# Side-chain edits in a minibinder against an LprI domain protein

A tyrosine sits between a glutamate and an aspartate on one helix of the target, the lysozyme inhibitor LprI N-terminal domain-containing protein of Enhygromyxa salina. The surrounding site combines further acidic residues with a nonpolar helix and a proline-rich loop. All structures and binding effects described here are model predictions, not experimental findings.

Target sequence, possibly one domain of the protein: MLPALWVVWMVHNPPDIPITLPDSDAHLCDEGDERACARRRESCERAAEYGPDVFDKDTRLQLRERTRAPNLPAGAPDWEALRGYLDDYLHSWSELRMRACTERRTELERCLDRRVRTLSRSLEAWSDGDLGWATTPLDELVPAATHCVDRQTP

Starting binder, 93 residues: MPPVSEDEVRRALIAFYAYLFAYRRTGRRDRDFTRRFLALLLRARSGSGEVARAARRGLRRVRFLIRYDFPPELARFWDEIYREVAAEAAASS

Folding the sequences together gives this model.
């Protein structure tokens, strides 16, 4: 029955973002265990890869087609503007996520992860025809990843 | 070749999630089952309308689940079969 319940749960609550594994090697690395440090570095690298992966080949194809639709609102970005903004955002996100993981800045990690999960859901909706990307400035929809760093000030 | 229905996509996803749950306990990979799943979902995705959107969402979510919540050998297994099935679909069209 547990497998059937898990399947029913997944059908009704399909994951929109993979679950990341806990990093249990940080303590051992601090004590000088070089193998633990290597495993931790690999774990940080996997976390940083997640962001760019949300903007995968199929998503790019779908969004490019959406930018070619007729009757888009005035001021809607063309494909190169949309792609360029998302690529730059995800590059910055990935660099910050790697740094946050390495420095064990948990609140920064949480802020970054929440932001990219929101973007991932938006990309699904936009690929399906939602016009959010066309009707709202991109810097309001997808604020710079560095805003997660600035949250430390107030 | 009949069009893929929404119910076929939904049932395929349910079955594939059940397979992933069993894999987590047994470690057993199933090549033929994975091939059939991908053949169905890729054919559905290449169509139009709500069925194609459901197939796209389902494929994206399963790929992410495999890549970030399962051992890397399953991700490599999935990628290999994906390439094979996609190549077969391209050769048929």
């Amino acid at each position: 029955m547990l497998p059937a319940l898990w399947v029913v749960w997944m059908v009704h609550n399909p994951p929109d973002i993979p679950i990341t594994l806990p990093d249990s090697d940080a303590h051992l690395c601090d004590e000088g265990d070089e193998r633990a440090c290597a495993r931790r570095r690999e774990s940080c690298e996997r976390a940083a890869e997640y962001g760019p992966d949300v903007f995968d080949k199929d998503t790019r194809l779908q969004l490019r087609e959406r930018t070619r639709a007729p009757n888009l609102p005035a001021g809607a970005p063309d494909w190169e503007a949309l792609r360029g903004y998302l690529d730059d955002y995800l590059h910055s996100w990935s660099e910050l996520r790697m740094r946050a993981c390495t420095e064990r800045r948990t609140e920064l990690e949480r802020c970054l992860d929440r932001r990219v999960r929101t973007l991932s859901r938006s990309l699904e909706a936009w690929s399906d025809g939602d016009l959010g990307w066309a009707t709202t400035p991109l810097d309001e929809l997808v604020p710079a990843a560095t805003h997660c760093v600035d949250r430390q000030t107030p | 070749m009949p069009p893929v229905s929404e119910d076929e996509v939904r049932r395929a996803l349910i079955a594939f999630y059940a397979y992933l749950f069993a894999y987590r306990r047994t470690g057993r990979r199933d090549r033929d089952f994975t091939r059939r799943f991908l053949a169905l979902l890729l054919r559905a995705r290449s169509g139009s309308g709500e069925v194609a959107r459901a197939a796209r969402r389902g494929l994206r979510r399963v790929r992410f689940l495999i890549r970030y919540d399962f051992p890397p050998e399953l991700a490599r297994f999935w990628d290999e079969i994906y390439r094979e099935v996609a190549a077969e679909a391209a050769a048929s069209s």

Helix 1 of the binder lies against target P3, W6, M10 and V11, while the arginine-rich helix 3 runs along target D53, D56, D58, E124 and D128. Each round edits the running best, initially the starting binder, and is compared with it.

## Helix 3 and the start of helix 4

Round 1 makes the edit F64->R in binder helix 3, where the phenylalanine rests against target D53 and V54. The F64->R variant, set against the running best, is predicted to bind far more weakly and is dropped. The arginine only grazes target S120 and E124, and binder R60 loses its contacts with target V54, S120 and E124. A second long cation here probably disturbs R60, despite the acidic surroundings.

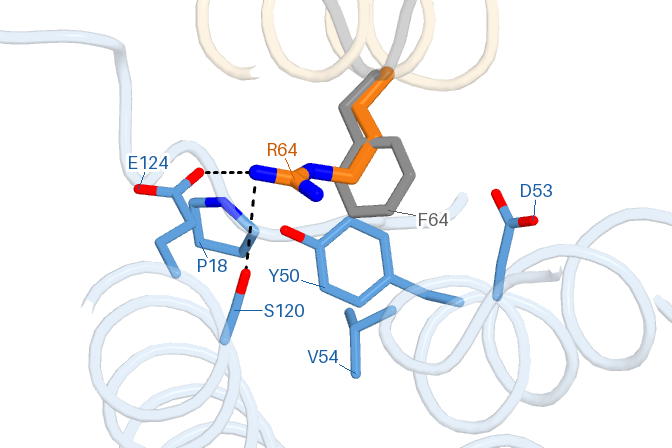
F64->R near target D53, V54, S120 and E124, with the old side chain in gray, the new one in orange and target residues in blue. Throughout, dashed lines are the polar contacts of just the one model drawn; a bond that most other predictions lack is treated as absent in the text.

Round 2 pairs D69->Q in helix 3 with P72->R in helix 4; neither original residue keeps a steady hold on the target. If these edits are introduced, the predicted verdict for binding is improvement, and both are carried forward. Q69 lies against target P18 and hydrogen-bonds to its backbone. R72 forms a salt bridge with target E42, although it also lies against the like-charged R46. The pair plausibly helps by extending the interface, but the two contributions cannot be separated.

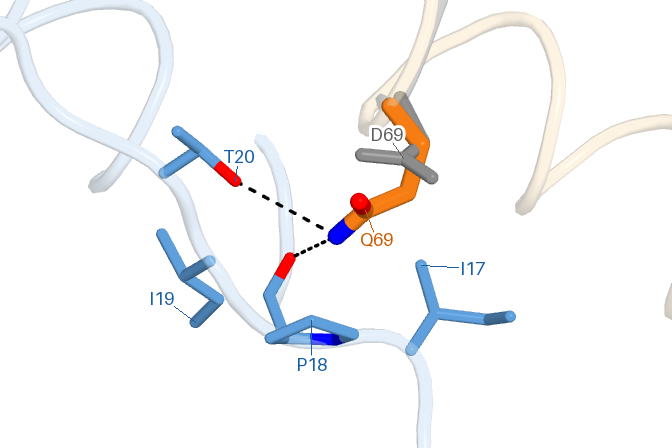
D69->Q beside target I17, P18, I19 and T20.

Round 3 combines R29->P, at a binder loop position with no lasting target contact, and Y68->Q in helix 3. The tyrosine leans on target Y50 and hydrogen-bonds to D53 and, through its own backbone, to T20. Swapping in the pair is expected to leave a weaker binder, so neither is kept. Q68 touches target I17, P18 and Y50 but lacks those hydrogen bonds, and P29 makes no steady contact. The cost could lie in the lost bonds or in proline's restriction of the loop.

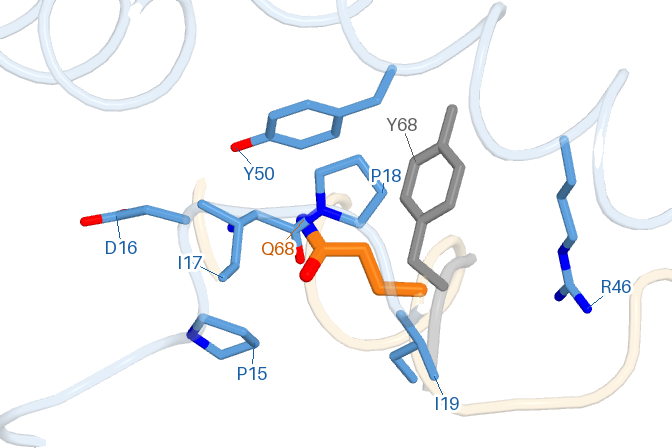
Y68->Q among target I17, P18, R46 and Y50.

## Helix 1 and the acidic surface

Round 4 introduces Y17->V in binder helix 1, where the ring covers target V7, M10 and V11. The variant is predicted to bind about as well as the running best, which stays unchanged. The shorter valine reaches only target V7, suggesting that broad coverage of this nonpolar patch adds little.

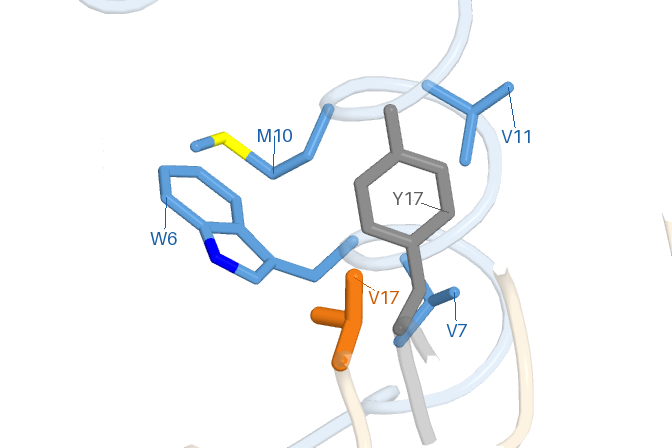
Y17->V facing target W6, V7, M10 and V11.

Round 5 makes R56->E and R57->L in helix 3. Both arginines form salt bridges with target D128, and R56 also lies along D58 and hydrogen-bonds to Q62. With the two edits, the predicted verdict is severe impairment, and they are discarded. The binder shifts on the target, leaving E56 without a stable partner and L57 just brushing target V11. Removing two positive charges and adding a negative one probably undoes the pairing that positions this end of the helix.

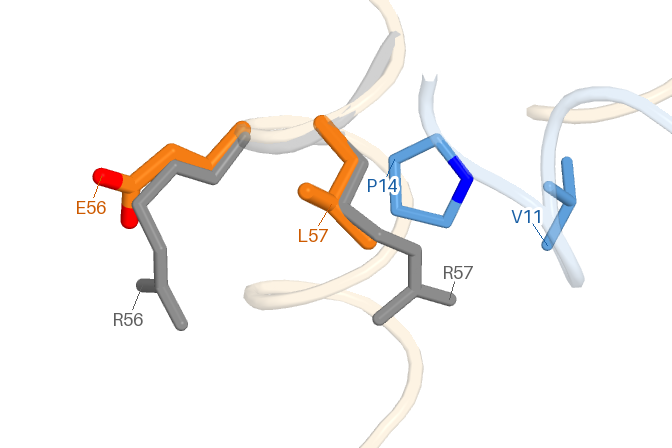
R56->E and R57->L near target V11 and P14, with the old binder laid onto the new pose.

Round 6 joins R45->Y in helix 2 to Y68->W. Binder R45 rests on target D58, while Y68 contacts target T20, Y50 and D53. Swapping in both aromatics is expected to leave an equally good binder, and the running best stands. Y45 hydrogen-bonds to target D58 and Q62, and W68 spreads over I17, R46, E49 and Y50 while keeping a hydrogen bond to D53. Losses elsewhere, including the bridge from binder R72 to target E42, may offset these gains.

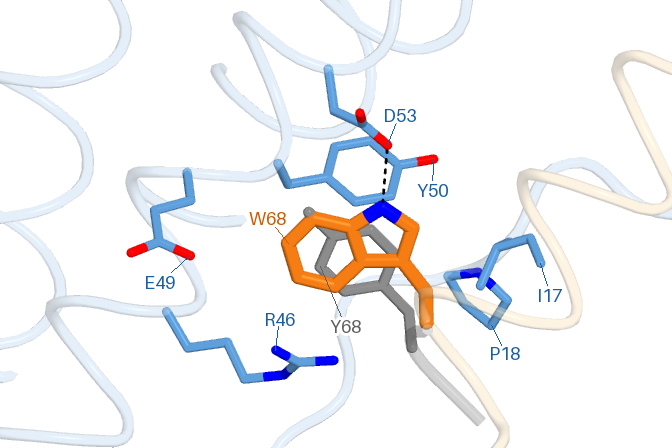
Y68->W among target I17, R46, E49, Y50 and D53.

Round 7 makes R53->K in helix 3 and F70->Y in the loop that follows. The arginine lies against target D128, and the phenylalanine has no persistent partner on the target. This variant is predicted to be a stronger binder and becomes the running best. K53 preserves the charge and the contact with target D128, while the backbone of Y70 hydrogen-bonds to target R46. That bond may contribute, although neither edit is tested alone.

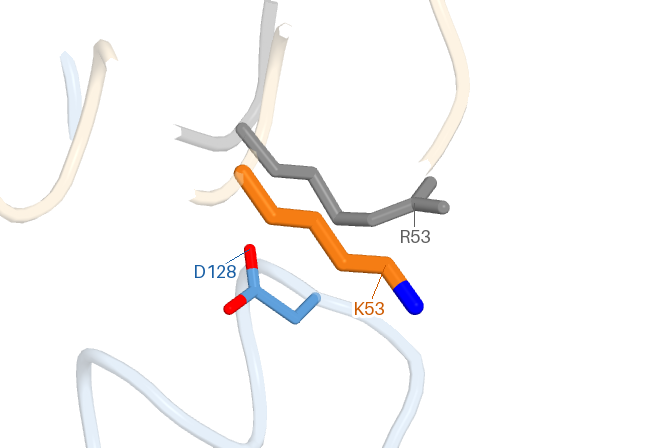
R53->K beside target D128.

## The V54 region and its neighbours

Round 8 combines F21->Y in helix 1 with F64->R. Binder F21 sits against target P3 and W6, and F64 now touches target I17, Y50, D53 and V54. If both are introduced, the predicted verdict is a large loss of binding, so they are set aside. Y21 has no settled contact. R64 touches target V54 and hydrogen-bonds to S120, while binder R60 again loses its hold on V54. The resemblance to round 1 suggests that R64 could account for the loss by itself.

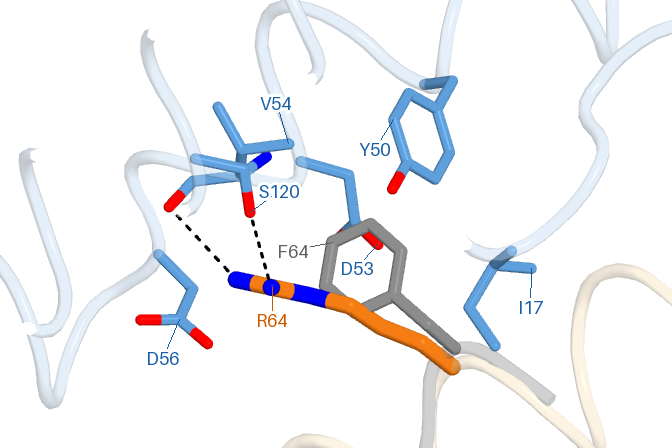
F64->R near target Y50, D53, V54 and S120.

Round 9 tests F64->L alone, replacing the ring that touches target I17, Y50, D53 and V54. Swapping in leucine is expected to give a stronger binder, and the edit is retained. L64 contacts only target D53, but binder Y68 now settles against target R46, E49 and D53. The smaller nonpolar side chain may leave room for its neighbour one helical turn away to fit more closely.

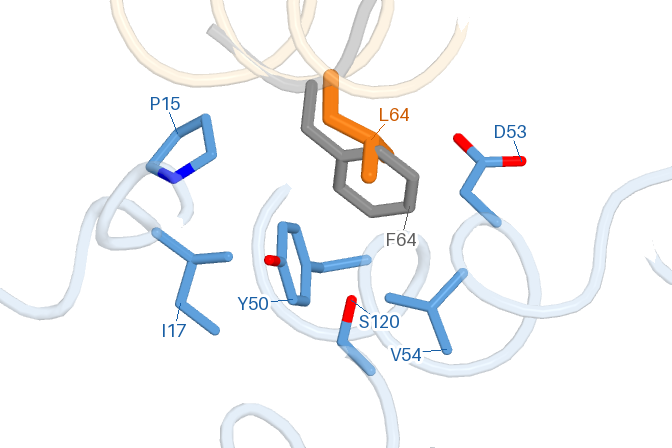
F64->L near target I17, Y50, D53 and V54.

Round 10 makes R60->I in helix 3. This arginine forms salt bridges with target D56 and E124 and hydrogen-bonds to T59, S120 and the backbone of V54. The R60->I variant is predicted to bind far more weakly than the running best and is not kept. Isoleucine makes only glancing contact with target D56 and T59. With neither charge nor side-chain hydrogen-bond donors, it cannot replace a network that apparently ties separate stretches of the target to the binder.

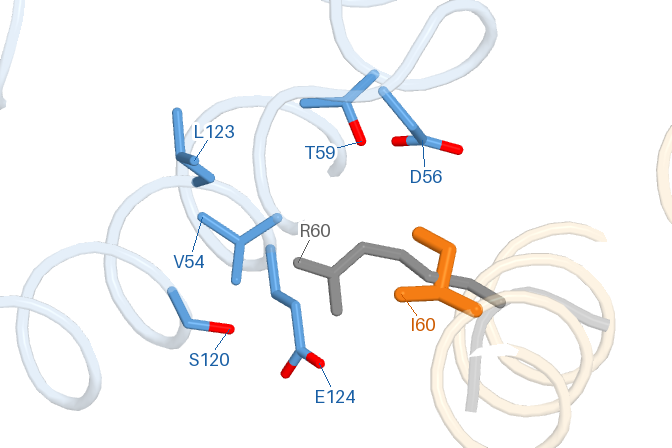
R60->I among target V54, D56, T59, S120 and E124.

## The D53 region and helix 2

Round 11 pairs R45->K with R67->G. Binder R45 only skims target D58, whereas R67, in helix 3, forms a salt bridge with target D53 and a backbone hydrogen bond to R46. The predicted verdict for the pair is impairment, and neither is adopted. K45 gains a bridge to target D58. G67 keeps the backbone bond but gives up the bridge, and binder R63 loses its bond to the D53 backbone. The loosened grip on D53 and glycine's low helix propensity are plausible causes.

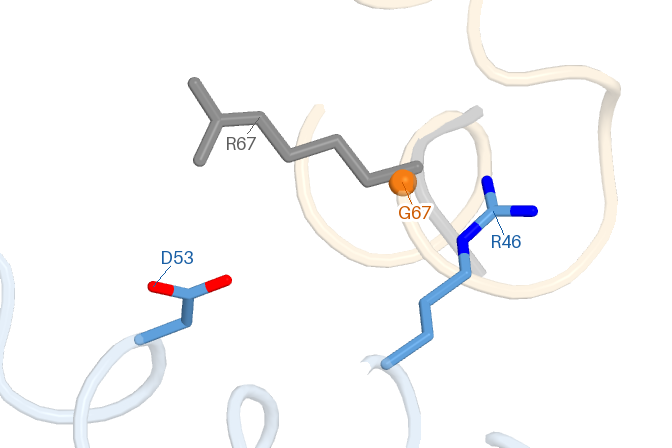
R67->G beside target R46 and D53.

Round 12 tests Y68->Q on its own. The tyrosine now lies against target R46, E49, Y50 and D53, hydrogen-bonding to D53 and the E49 backbone. Swapping in glutamine is expected to leave binding about the same, so the running best is unchanged. Q68 touches target P18, I19 and Y50 and bonds to the I17 backbone, apparently trading helix contacts for loop contacts. This casts suspicion on R29->P in round 3, though the binder has changed since then.

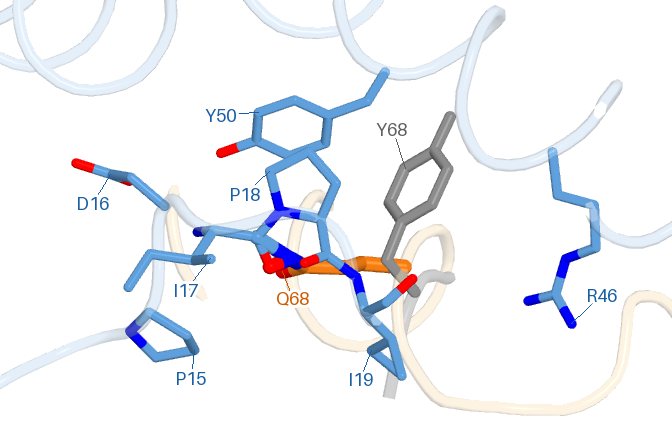
Y68->Q among target I17, P18, I19 and Y50.

Round 13 makes R45->E and L64->P, where the arginine lightly touches target D58 and the leucine rests on target D53. This variant is predicted to be a far weaker binder and is dropped. No reliable bound arrangement emerges, so new contacts cannot be assigned. Proline probably distorts helix 3, and glutamate may be repelled by target D58, but the effects are not separated.

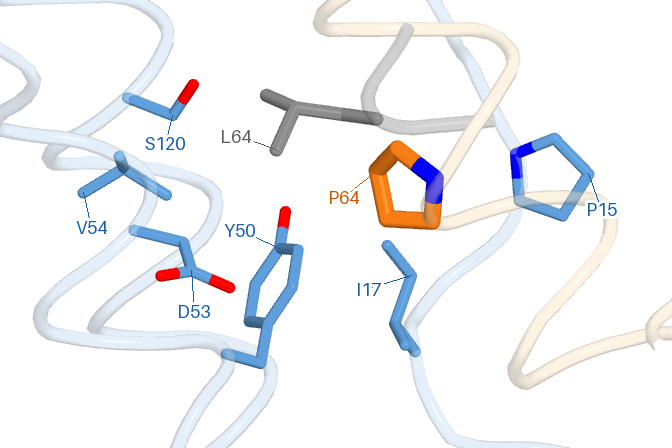
L64->P with target I17, Y50, D53 and V54.

## The N-terminal region of the target

Round 14 introduces F21->E, replacing the binder ring that lies against target P3 and W6. If it is introduced, the predicted verdict is essentially no change, and the edit is not carried forward. Glutamate still touches target W6 but loses P3. Tolerance of a charged residue suggests that this nonpolar contact is peripheral.

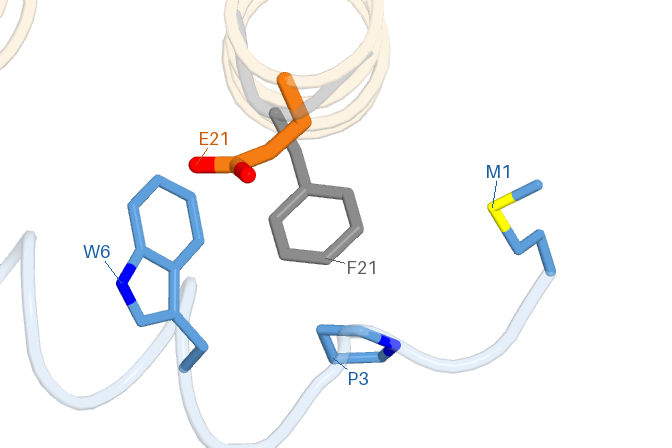
F21->E near target M1, P3 and W6.

Round 15 combines R61->V and Q69->R in helix 3. The arginine forms a salt bridge with target E124, and the glutamine now hydrogen-bonds to the backbone of target D16. Swapping in both is expected to leave a much weaker binder, so they are discarded. V61 touches target P14, and R69 lies against target I17 and P18. Both original polar links disappear, as do the bonds from binder K53 and R57 to target D128. The loss may reflect this wider loosening, and cannot be assigned to one edit.

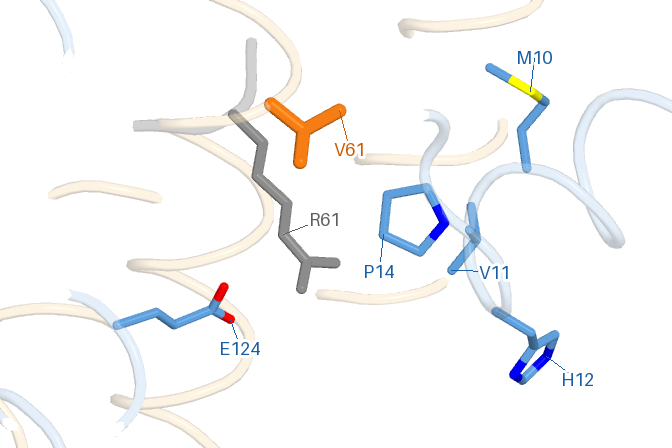
R61->V near target M10, V11, P14 and E124.

## Helix 3 and the following loop

Round 16 makes L64->I at the binder position resting on target D53. The L64->I variant, set against the running best, is predicted to bind more weakly, and leucine stays. Isoleucine touches target I17 and Y50 instead, while binder L65 loses target P15 and binder Y68 loses target E49. Because the two side chains are isomers, shape is the likely cause: branching next to the backbone may unsettle the neighbours.

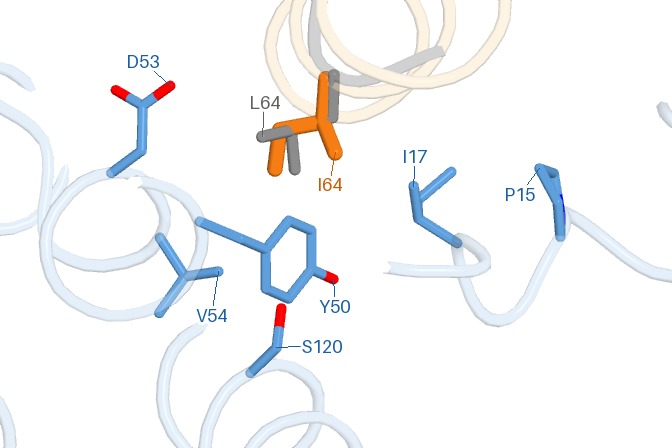
L64->I near target P15, I17, Y50 and D53.

Round 17 pairs R67->D with Y70->F. Both original residues hydrogen-bond through their backbones to target R46, and R67 also forms a salt bridge with target D53. With these edits, the predicted verdict is impairment, and neither is kept. D67 retains its backbone bond but loses the bridge, and F70 has no steady contact. The result fits rounds 7 and 11, though it does not show which edit matters more.

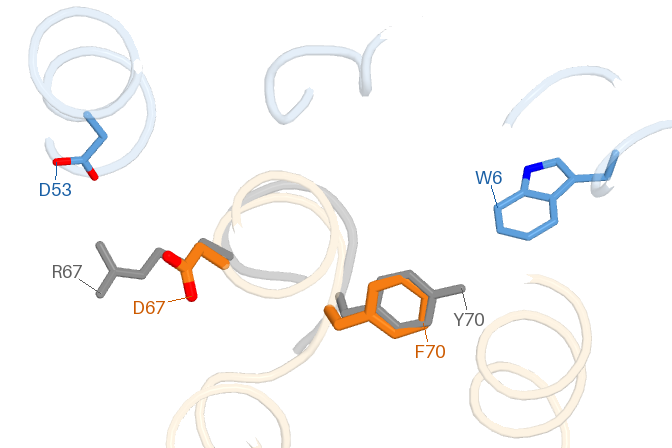
R67->D and Y70->F, shown with target W6 and D53.

## The resulting interface

The best design overall comes from round 9 and carries R53->K, F64->L, D69->Q, F70->Y and P72->R. It is predicted to bind far better than the starting design, with a confidently modelled interface.

Final sequence: MPPVSEDEVRRALIAFYAYLFAYRRTGRRDRDFTRRFLALLLRARSGSGEVAKAARRGLRRVRLLIRYQYPRELARFWDEIYREVAAEAAASS

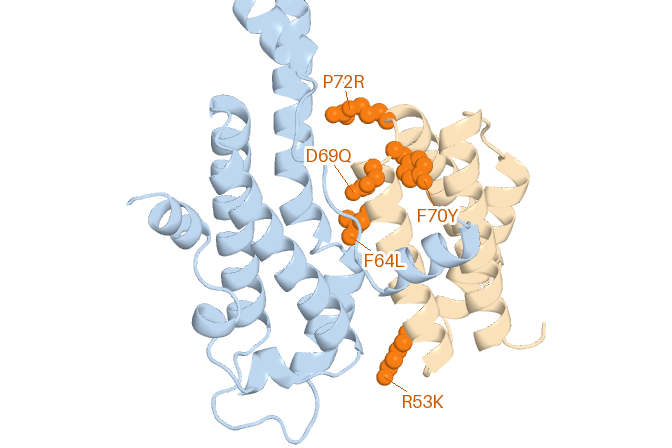
The whole final complex, with the target in pale blue, the binder in pale orange and side chains that differ from the start as orange spheres.

The predictions favor a positively charged helix laid along the target's acidic surface. The clearest case is arginine at binder position 60, which engages target V54, D56, T59, S120 and E124. Paired edits also support arginines at binder positions 56 and 57 facing target D128, at 61 facing E124 and at 67 facing D53. Position 64 is the exception, preferring leucine to phenylalanine, isoleucine and especially arginine.

At the ends of this helix, the models favor binder K53 with Y70, and Q69 with R72, each supported as a pair. Binder positions 17, 21 and 68 are more permissive, accepting valine, glutamate and glutamine respectively without predicted gain. The changes to avoid, by these predictions, are removing or reversing the charges that meet the target's acids, crowding binder R60 with an arginine at position 64, and probably placing proline or glycine within helix 3.